The target was a plasmid stabilization system protein from Methylococcales. The site lay mainly on its strands, with adjoining loops and a little of a helix, and the binder was a nanobody (VHH).

Target sequence: MYRVIYRKTAAKALLKMPHRAAEQFKEAFEQMAINDEDGLDIKKLEGREGFRLRIGGYRAIYLKLNDVLIIEVLKVGSRGDIYK

Starting nanobody: QVQLQESGGGLVQAGGSLRLSCAASGFTKKSSSAGWYRQAPGKEREFVAWISIDNEETYADSVKGRFTISRDNAKNTVYLQMNSLKPEDTAVYYCARVRLQGGGYITYWGQGTQVTVSS

Here is the predicted structure of the unmutated complex.
Amino acid sequence: MYRVIYRKTAAKALLKMPHRAAEQFKEAFEQMAINDEDGLDIKKLEGREGFRLRIGGYRAIYLKLNDVLIIEVLKVGSRGDIYK
Amino acid sequence: QVQLQESGGGLVQAGGSLRLSCAASGFTKKSSSAGWYRQAPGKEREFVAWISIDNEETYADSVKGRFTISRDNAKNTVYLQMNSLKPEDTAVYYCARVRLQGGGYITYWGQGTQVTVSS
């Protein structure tokens, strides 16, 4: 079972986005934490370590660190802002 | 060439305190996420604490309020302050550090330091 850890910028973004969207991300990461990615729109990043989870118009960038059982959420934001 | 060295373990009475250190050599100066894990005899290795690169701290429920993870980037060292120790905290404590590399990551582990808490 993975621990889900939000970096400060990701946590702040979740607080600023619509409550329903933020809850969907939190639920998706808790699902991922028990190794269940069913129904999740996930893509491996190119040129860097990590993954993108898409929910509606929002994306989260995260690391899934199998060796230490950590899911670390780096960024959450809109499509245009997340890939900077 | 990268090495992590734990220190600060030992024998302590219940209710006592210890401070574990995890010094890194061969690392770049950039900080990284790091954590502490422990393994008691006959049990699986378990999560204790994690500190992200932006200093967010996360703790296992069993240690919240008693243990504090911290970091000194100038010394390239991660600490675990352990207070109000209980016999069930007896374990070998390992530090871990994660470094991102291209499209992957590398996990480094220390050799472990024994903590024994007597009743």
């Amino acid at each position: 079972m993975y621990r889900v850890i939000y970096r400060k910028t990701a946590a702040k973004a979740l607080l600023k986005m619509p409550h329903r969207a933020a809850e969907q991300f939190k639920e998706a990461f808790e699902q991922m934490a028990i190794n269940d990615e069913d129904g999740l729109d996930i893509k491996k990043l190119e040129g860097r370590e990590g993954f993108r989870l898409r929910i509606g118009g929002y994306r989260a960038i995260y690391l899934k660190l199998n060796d230490v059982l950590i899911i670390e959420v780096l960024k959450v934001g809109s499509r245009g802002d997340i890939y900077k | 060439q990268v090495q992590l060295q734990e220190s600060g373990g030992g024998l302590v009475q219940a209710g006592g305190s210890l401070r574990l250190s995890c010094a890194a050599s061969g690392f770049t100066k950039k900080s990284s996420s790091a954590g502490w894990y422990r393994q008691a005899p006959g049990k699986e290795r378990e999560f204790v604490a994690w500190i992200s690169i932006d200093n967010e701290e996360t703790y296992a429920d069993s240690v919240k309020g008693r243990f504090t993870i911290s970091r000194d980037n100038a010394k390239n060292t991660v600490y675990l302050q352990m207070n109000s120790l209980k016999p069930e905290d007896t374990a070998v404590y390992y530090c871990a550090r994660v470094r991102l590399q291209g499209g992957g990551y590398i996990t480094y582990w220390g050799q472990g330091t024994q903590v024994t808490v007597s009743s």

Every structure here was modelled, and every verdict on binding was predicted from those models rather than measured. Numbering runs sequentially along each chain, not by an antibody scheme.

The target offered a hydrophobic patch of Ile5, Leu63, Leu65, Val68 and Ile70, accompanied by basic Arg3, Arg7 and Lys8 and acidic Glu49, Asp67 and Glu72. The nanobody's CDR2 loop reached from that patch to target Arg7 and Lys8, CDR3 covered the side bearing Glu49 and Asp67, and framework aromatics lay against Val68 and Ile70. Each mutant was made from the best design so far, called the parent, and compared with it.

The first mutant was p.Trp50Met/p.Val98Tyr. In CDR2, Trp50 had rested on target Ile5, Val68 and Ile70, while Val98 in CDR3 had touched target Leu65 and Val68. The prediction placed this mutant far below the parent. No reliable bound arrangement emerged, so there were no new contacts to read. Losing a broad ring or crowding the patch with tyrosine could each have been responsible.

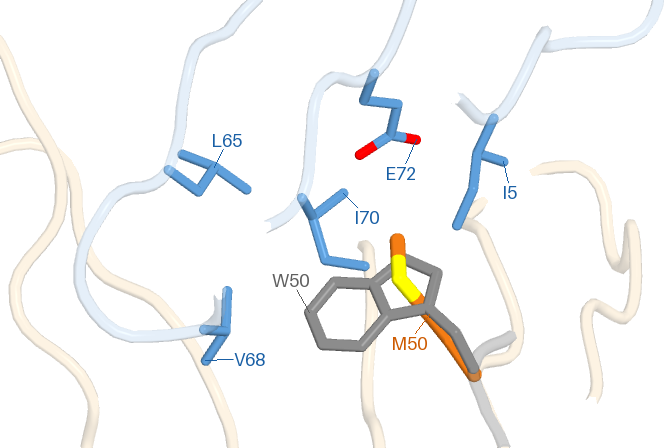
The p.Trp50Met mutation laid onto the parent's pose, with the old side chain gray, the new one orange, and target Ile5, Leu65, Val68, Ile70 and Glu72 blue. Dashes in these pictures mark polar contacts in a single prediction; the discussion ignores those that don't recur across predictions.

In p.Trp50Phe/p.Thr107His, the same tryptophan became a smaller aromatic, and histidine replaced a CDR3 threonine that had hydrogen-bonded to target Asp67. The computed effect was strongly unfavorable for binding. Again the nanobody could not be placed with confidence. Keeping a ring at position 50 was not sufficient, at least alongside His107.

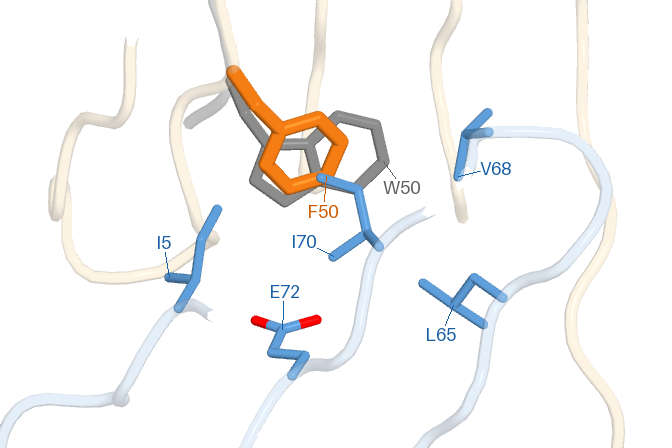
The p.Trp50Phe mutation with target Ile5, Val68 and Ile70.

Next, p.Trp50Met/p.Asp54His paired the methionine with a change at CDR2 Asp54, which had lain against target Arg7 and Lys8 and hydrogen-bonded with the latter. With these applied, predicted binding was greatly reduced. The pose was uncertain, although giving up both hydrophobic cover and an acid beside two basic residues offered a plausible reason.

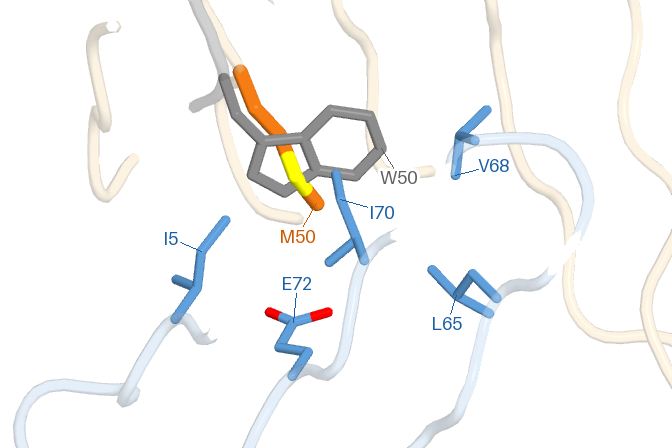
The p.Trp50Met mutation with target Ile5, Leu65, Val68 and Ile70.

The mutant p.Asp54Trp/p.Glu56Gly replaced both CDR2 acids that had contacted target Arg7 and Lys8. It was expected to prove an inferior binder. Trp54 leaned on target Arg7 and Leu74 but lacked the hydrogen bonds with Lys8, and Gly56 made no lasting contact. Binder Ile53 also left Arg7, while CDR3 rearranged its backbone bonds to target Glu49. A looser hold on the basic residues probably contributed.

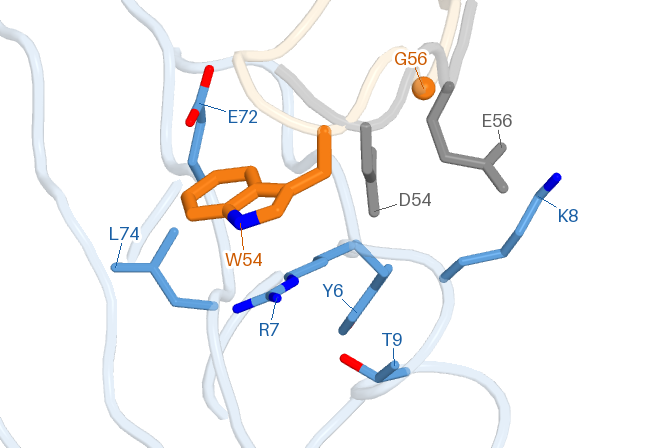
The p.Asp54Trp/p.Glu56Gly mutations with target Arg7, Lys8 and Leu74.

In p.Trp50Met/p.Ile53Glu, the change over the hydrophobic patch came with an acid in place of CDR2 Ile53, which had touched target Arg7. Modelling put it far below the parent and gave no trustworthy complex. All four mutants lacking Trp50 had now behaved this way, suggesting that its large, flat indole anchored the interface, though it was never changed alone.

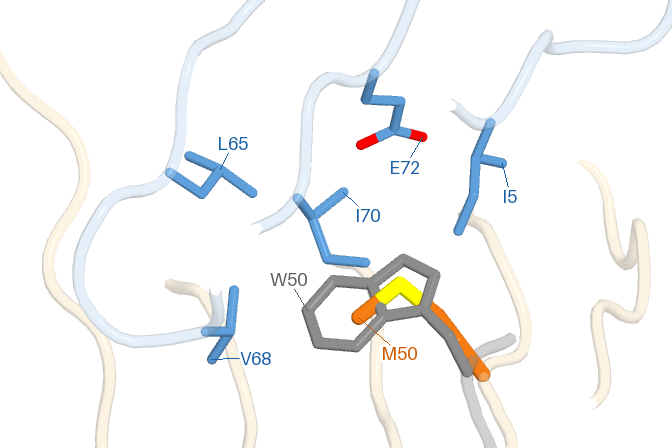
The p.Trp50Met mutation with target Ile5, Val68, Ile70 and Glu72.

Both mutations in p.Ala96Met/p.Tyr105Lys fell in CDR3. Ala96 had only grazed target Val68, whereas Tyr105 had lain across target Glu49, Leu65 and Asp67 and hydrogen-bonded to the backbone of Asn66 and Asp67. The predicted effect was unfavorable. Met96 reached Val68, but binder Trp50 and Val98 lost contact with it. Lys105 kept Leu65 and formed a salt bridge with Glu49, which apparently did not make up for the disturbed packing and lost bonds.

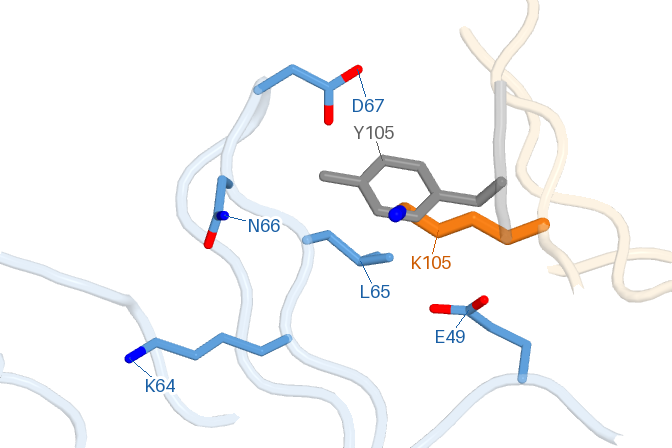
The p.Tyr105Lys mutation with target Glu49, Leu65, Asn66 and Asp67.

The mutant p.Leu100Lys/p.Tyr105Gly exchanged that tyrosine for glycine and put a charge at CDR3 Leu100, previously against target Glu49 and Leu63. Binding was computed to be sharply reduced. Lys100 touched only Glu49, and Gly105 offered the same residue a backbone hydrogen bond. Neither position now covered target Leu63 or Leu65, a likely cost because burying nonpolar surface helps drive association.

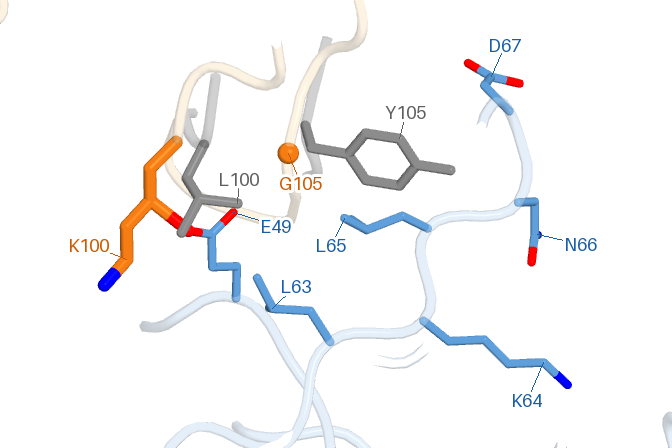
The p.Leu100Lys/p.Tyr105Gly mutations with target Glu49, Leu63 and Leu65.

With p.Tyr105Gly/p.Thr107Arg, two CDR3 residues that had hydrogen-bonded to target Asp67 changed together. The result was predicted to be a far inferior binder. Arginine might in principle have paired with Asp67, but no dependable pose supported that idea. Glycine may also have left target Leu65 less covered and made the binder's loop more mobile.

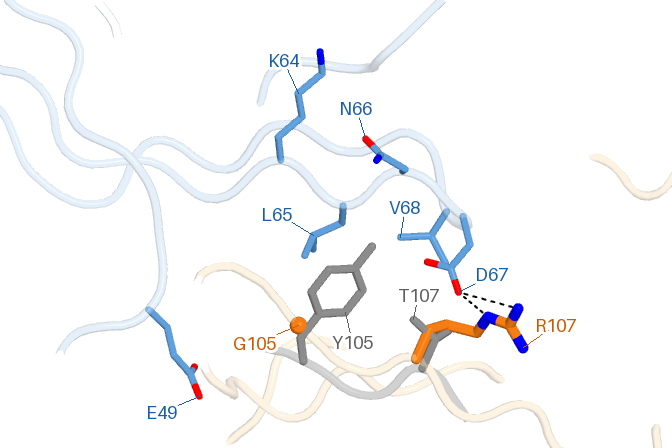
The p.Tyr105Gly/p.Thr107Arg mutations with target Leu65, Asp67 and Val68.

The mutant p.Ser33Thr/p.Leu100His altered the CDR1 serine that had hydrogen-bonded to target Glu72, along with the leucine on target Glu49 and Leu63. Its predicted binding fell below the parent's. Thr33 scarcely reached Glu72, and His100 gained a hydrogen bond to Glu49 while leaving Leu63. Either loss could have mattered, and even the conservative step from serine to threonine had not preserved a polar contact.

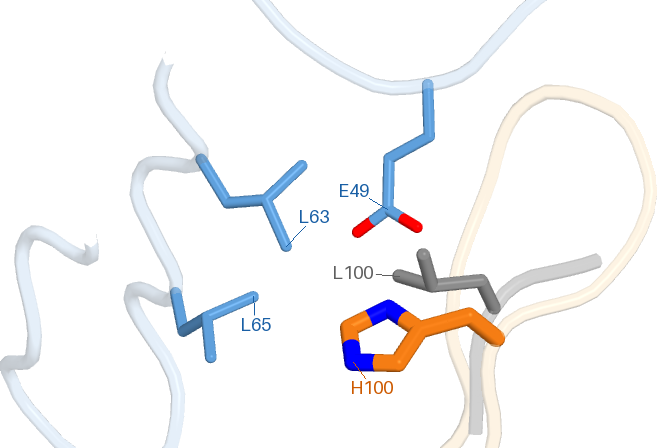
The p.Leu100His mutation with target Glu49, Leu63 and Leu65.

In CDR2, p.Glu56Val/p.Thr58Asp removed an acid that had lain against target Arg7 and Lys8 and introduced one where Thr58 had touched target Ile5. The computed effect was strongly favorable, and this mutant became the parent. Val56 kept both contacts and added Ile5, while Asp58 stayed on Ile5 and formed a salt bridge with target Arg3. New hydrogen bonds joined binder Trp50 to target Glu72 and the backbone of binder Tyr59 to Arg3, although CDR3 lost some packing. The pair probably matched the surface better, with a nonpolar group by the isoleucine and an acid by the arginine, but their contributions could not be separated.

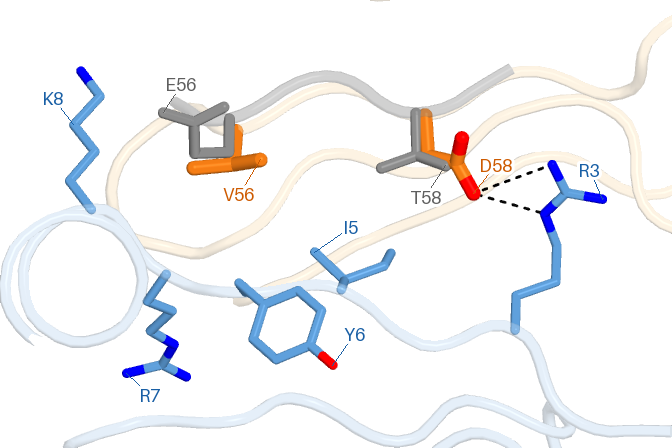
The p.Glu56Val/p.Thr58Asp mutations with target Arg3, Ile5, Arg7 and Lys8.

On this parent, p.Gly103Arg/p.Thr107Ser changed a CDR3 glycine whose backbone had bonded to target Lys44, and the threonine on target Asp67. Predicted binding was roughly maintained, and the parent was kept. Arg103 settled against target Gly47 and Arg48, and Ser107 preserved the hydrogen bond to Asp67. A small hydroxyl side chain seemed sufficient at 107, while extra contacts elsewhere in CDR3 brought no evident gain.

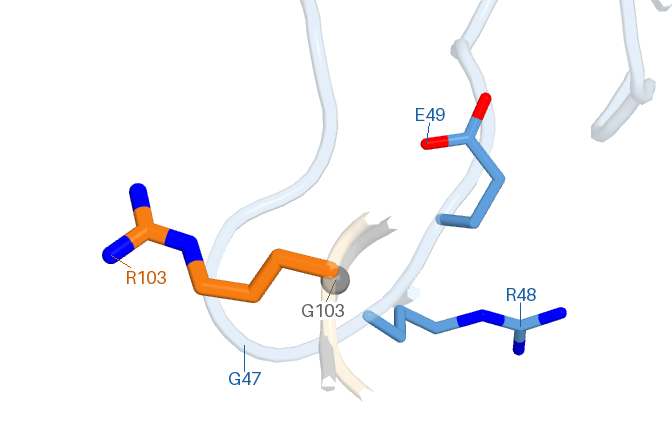
The p.Gly103Arg mutation with target Gly47, Arg48 and Glu49.

The mutant p.Ser33Thr/p.Asp54Ser revisited the serine bonded to target Glu72 and the aspartate beside target Arg7 and Lys8. It was expected to be a much poorer binder. Ser54 retained the hydrogen bonds with Lys8 but no longer touched Arg7, and neither Thr33 nor binder Trp50 bonded to Glu72. The missing negative charge, the lost bonds to Glu72, or both may have been responsible.

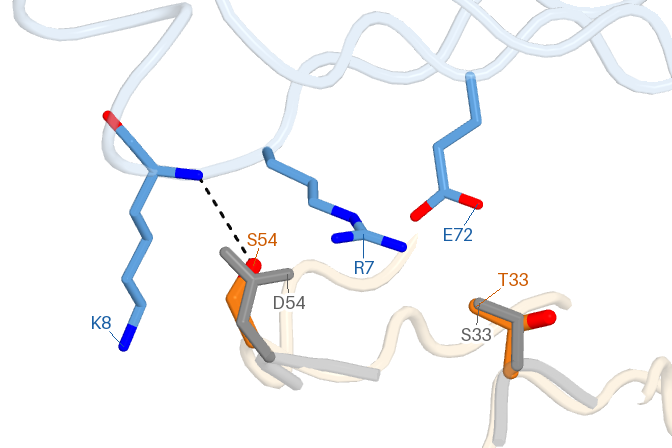
The p.Ser33Thr/p.Asp54Ser mutations with target Arg7, Lys8 and Glu72.

In p.Ser52Lys/p.Gly103Asp, charges replaced CDR2 Ser52, which had just brushed target Glu72, and the glycine bonded to target Lys44. The calculation placed the mutant far below the parent. Lys52 contacted target Ile5 and Glu72 and bonded to the backbone of Tyr6, while Asp103 met target Arg48. However, binder Ser33 and Trp50 both lost their bonds to Glu72, suggesting that the long lysine disrupted more than it supplied.

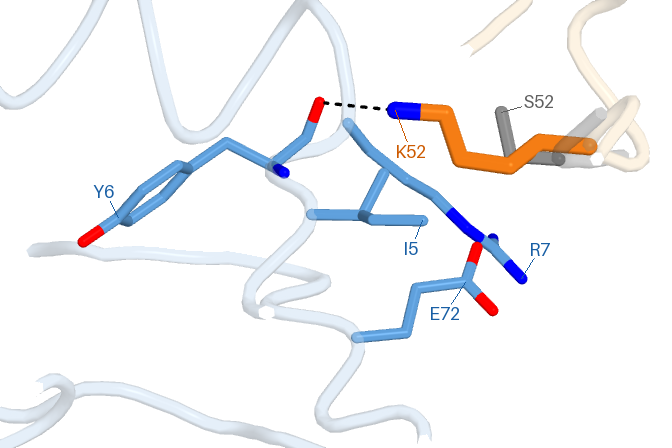
The p.Ser52Lys mutation with target Ile5, Tyr6, Arg7 and Glu72.

The mutant p.Ser52Thr/p.Tyr105Ile changed that same serine together with Tyr105, which in this parent touched target Leu65 and bonded to the backbone of Asn66. The predicted effect was favorable, and both mutations were carried forward in a new parent. Thr52 fitted against target Arg7 and Glu72 without displacing existing bonds. Ile105 gave up the hydrogen bond but contacted target Glu49, Leu63 and Leu65. Closer packing by either or both of these compact, branched residues probably explained the gain.

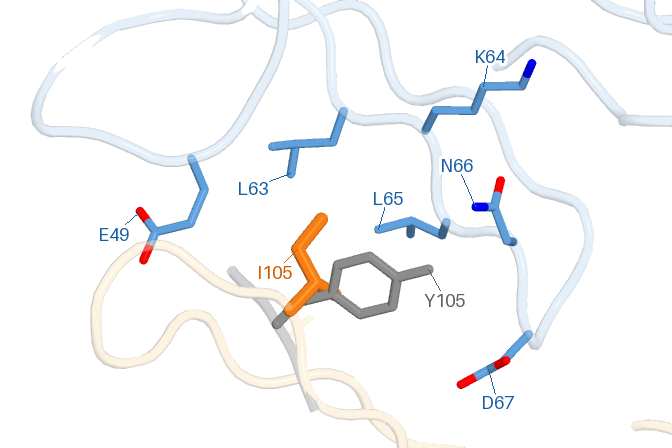
The p.Tyr105Ile mutation with target Glu49, Leu63, Leu65 and Asn66.

Then p.Gly103Val/p.Ile105Met replaced that isoleucine and Gly103, whose backbone now bonded to target Glu49. Modelled binding was essentially maintained, so the parent stayed. Val103 touched target Gly47 and Arg48, and Met105 held Glu49 and Leu65 but not Leu63. Position 105 appeared to accept another nonpolar side chain, unless the valine was masking a cost.

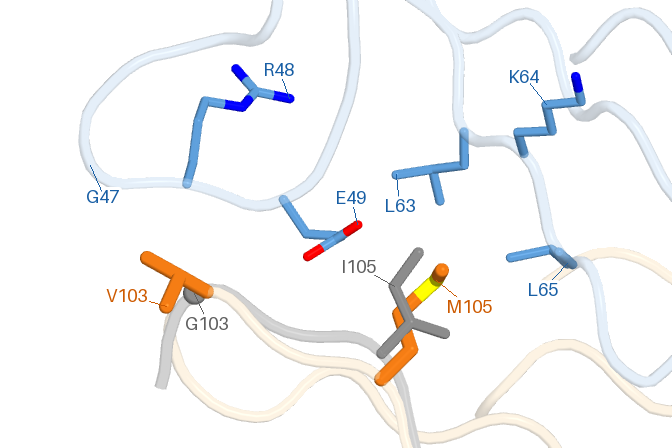
The p.Gly103Val/p.Ile105Met mutations with target Gly47, Arg48, Glu49 and Leu65.

In CDR2, p.Thr52His/p.Tyr59Arg altered the threonine against target Arg7 and Glu72 and the tyrosine whose backbone bonded to target Arg3. The prediction was for a markedly inferior binder. His52 hydrogen-bonded to both Arg7 and Glu72, yet Arg59 hardly met Arg3 and binder Trp50 came off target Leu65. Bulk at 52 or a positive charge near Arg3 may have outweighed the new bonds.

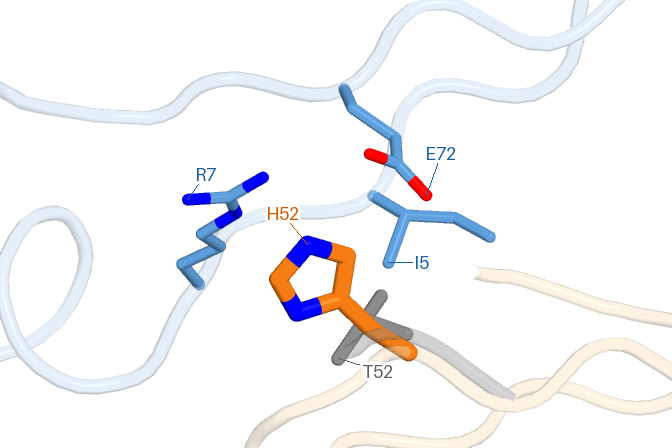
The p.Thr52His mutation with target Ile5, Arg7 and Glu72.

The mutant p.Asp54Arg/p.Gly102His reversed the charge beside target Arg7 and Lys8 and enlarged a CDR3 glycine that had skimmed target Glu49. It was computed to lie far below the parent. Arg54 sat close to Arg7 and lost the bonds with Lys8, His102 found no stable partner, and binder Trp50 and Thr52 lost contacts too. Repulsion between the arginines was a likely contributor.

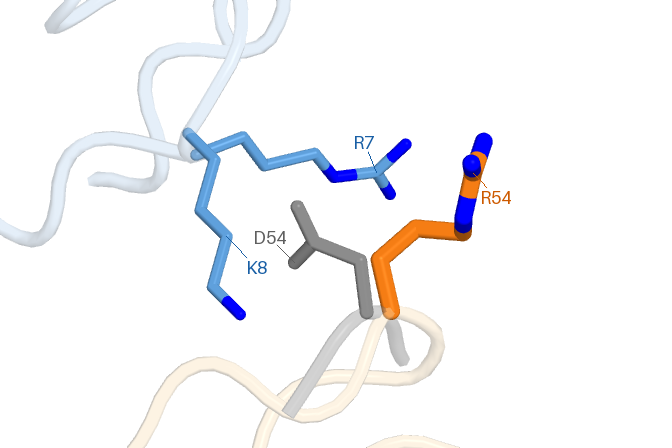
The p.Asp54Arg mutation with target Arg7 and Lys8.

In CDR3, p.Leu100Arg/p.Gln101Thr replaced the leucine on target Glu49 and Leu63 and a glutamine whose backbone bonded to Glu49. The predicted effect was about neutral, and the parent was retained. Thr101 kept the backbone bond. Arg100 formed a salt bridge with Glu49 and, unlike the earlier lysine and histidine, still contacted Leu63. Its nearness to the positive charge of target Arg7 may have cancelled any benefit.

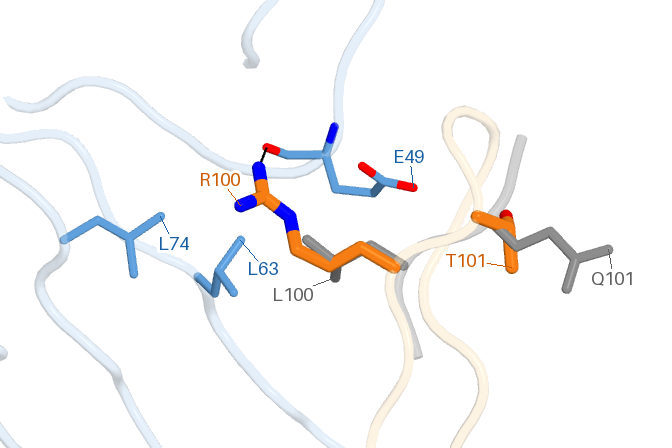
The p.Leu100Arg/p.Gln101Thr mutations with target Glu49, Leu63 and Leu74.

The best design overall was therefore p.Ser52Thr/p.Glu56Val/p.Thr58Asp/p.Tyr105Ile. It had a confidently modelled interface and was predicted to bind far better than the starting nanobody.

Final nanobody: QVQLQESGGGLVQAGGSLRLSCAASGFTKKSSSAGWYRQAPGKEREFVAWITIDNVEDYADSVKGRFTISRDNAKNTVYLQMNSLKPEDTAVYYCARVRLQGGGIITYWGQGTQVTVSS

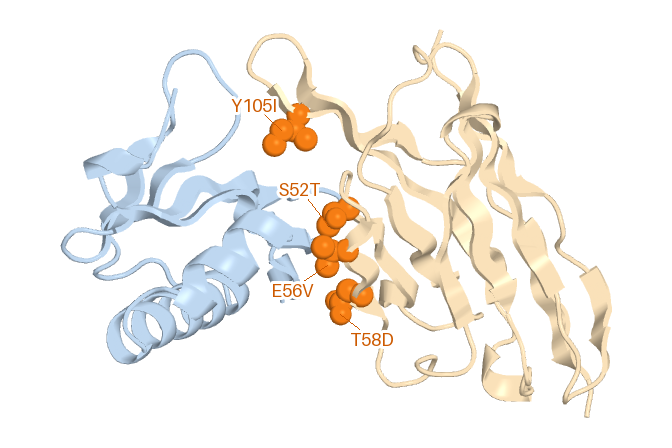
The whole final complex, with the target pale blue, the binder pale orange and the side chains that differ from the start as orange spheres.

Because mutations came in pairs, preferences at single positions remained inferences. The predictions favored a binder that covered the hydrophobic patch with Trp50, accompanied by Val98 and the untested framework residues Tyr37, Phe47 and Trp109. In CDR2 they favored a small nonpolar residue at 56 against target Ile5, with acids at 54 and 58 facing target Arg7 and Arg3 respectively. Around target Glu72, they favored small hydroxyl side chains, serine at 33 and threonine at 52. In CDR3 they favored a side chain at 100 that reached target Leu63, isoleucine or methionine at 105 over target Leu65, and threonine or serine at 107 to bond with target Asp67.

The changes to avoid, on the same predicted evidence, were replacing binder Trp50 or Asp54, putting threonine at 33, placing large side chains at 52 or 107, and using glycine or lysine at 105. A new salt bridge or hydrogen bond tended to accompany better predicted binding only when the hydrophobic patch stayed covered and the bonds to target Glu72 survived.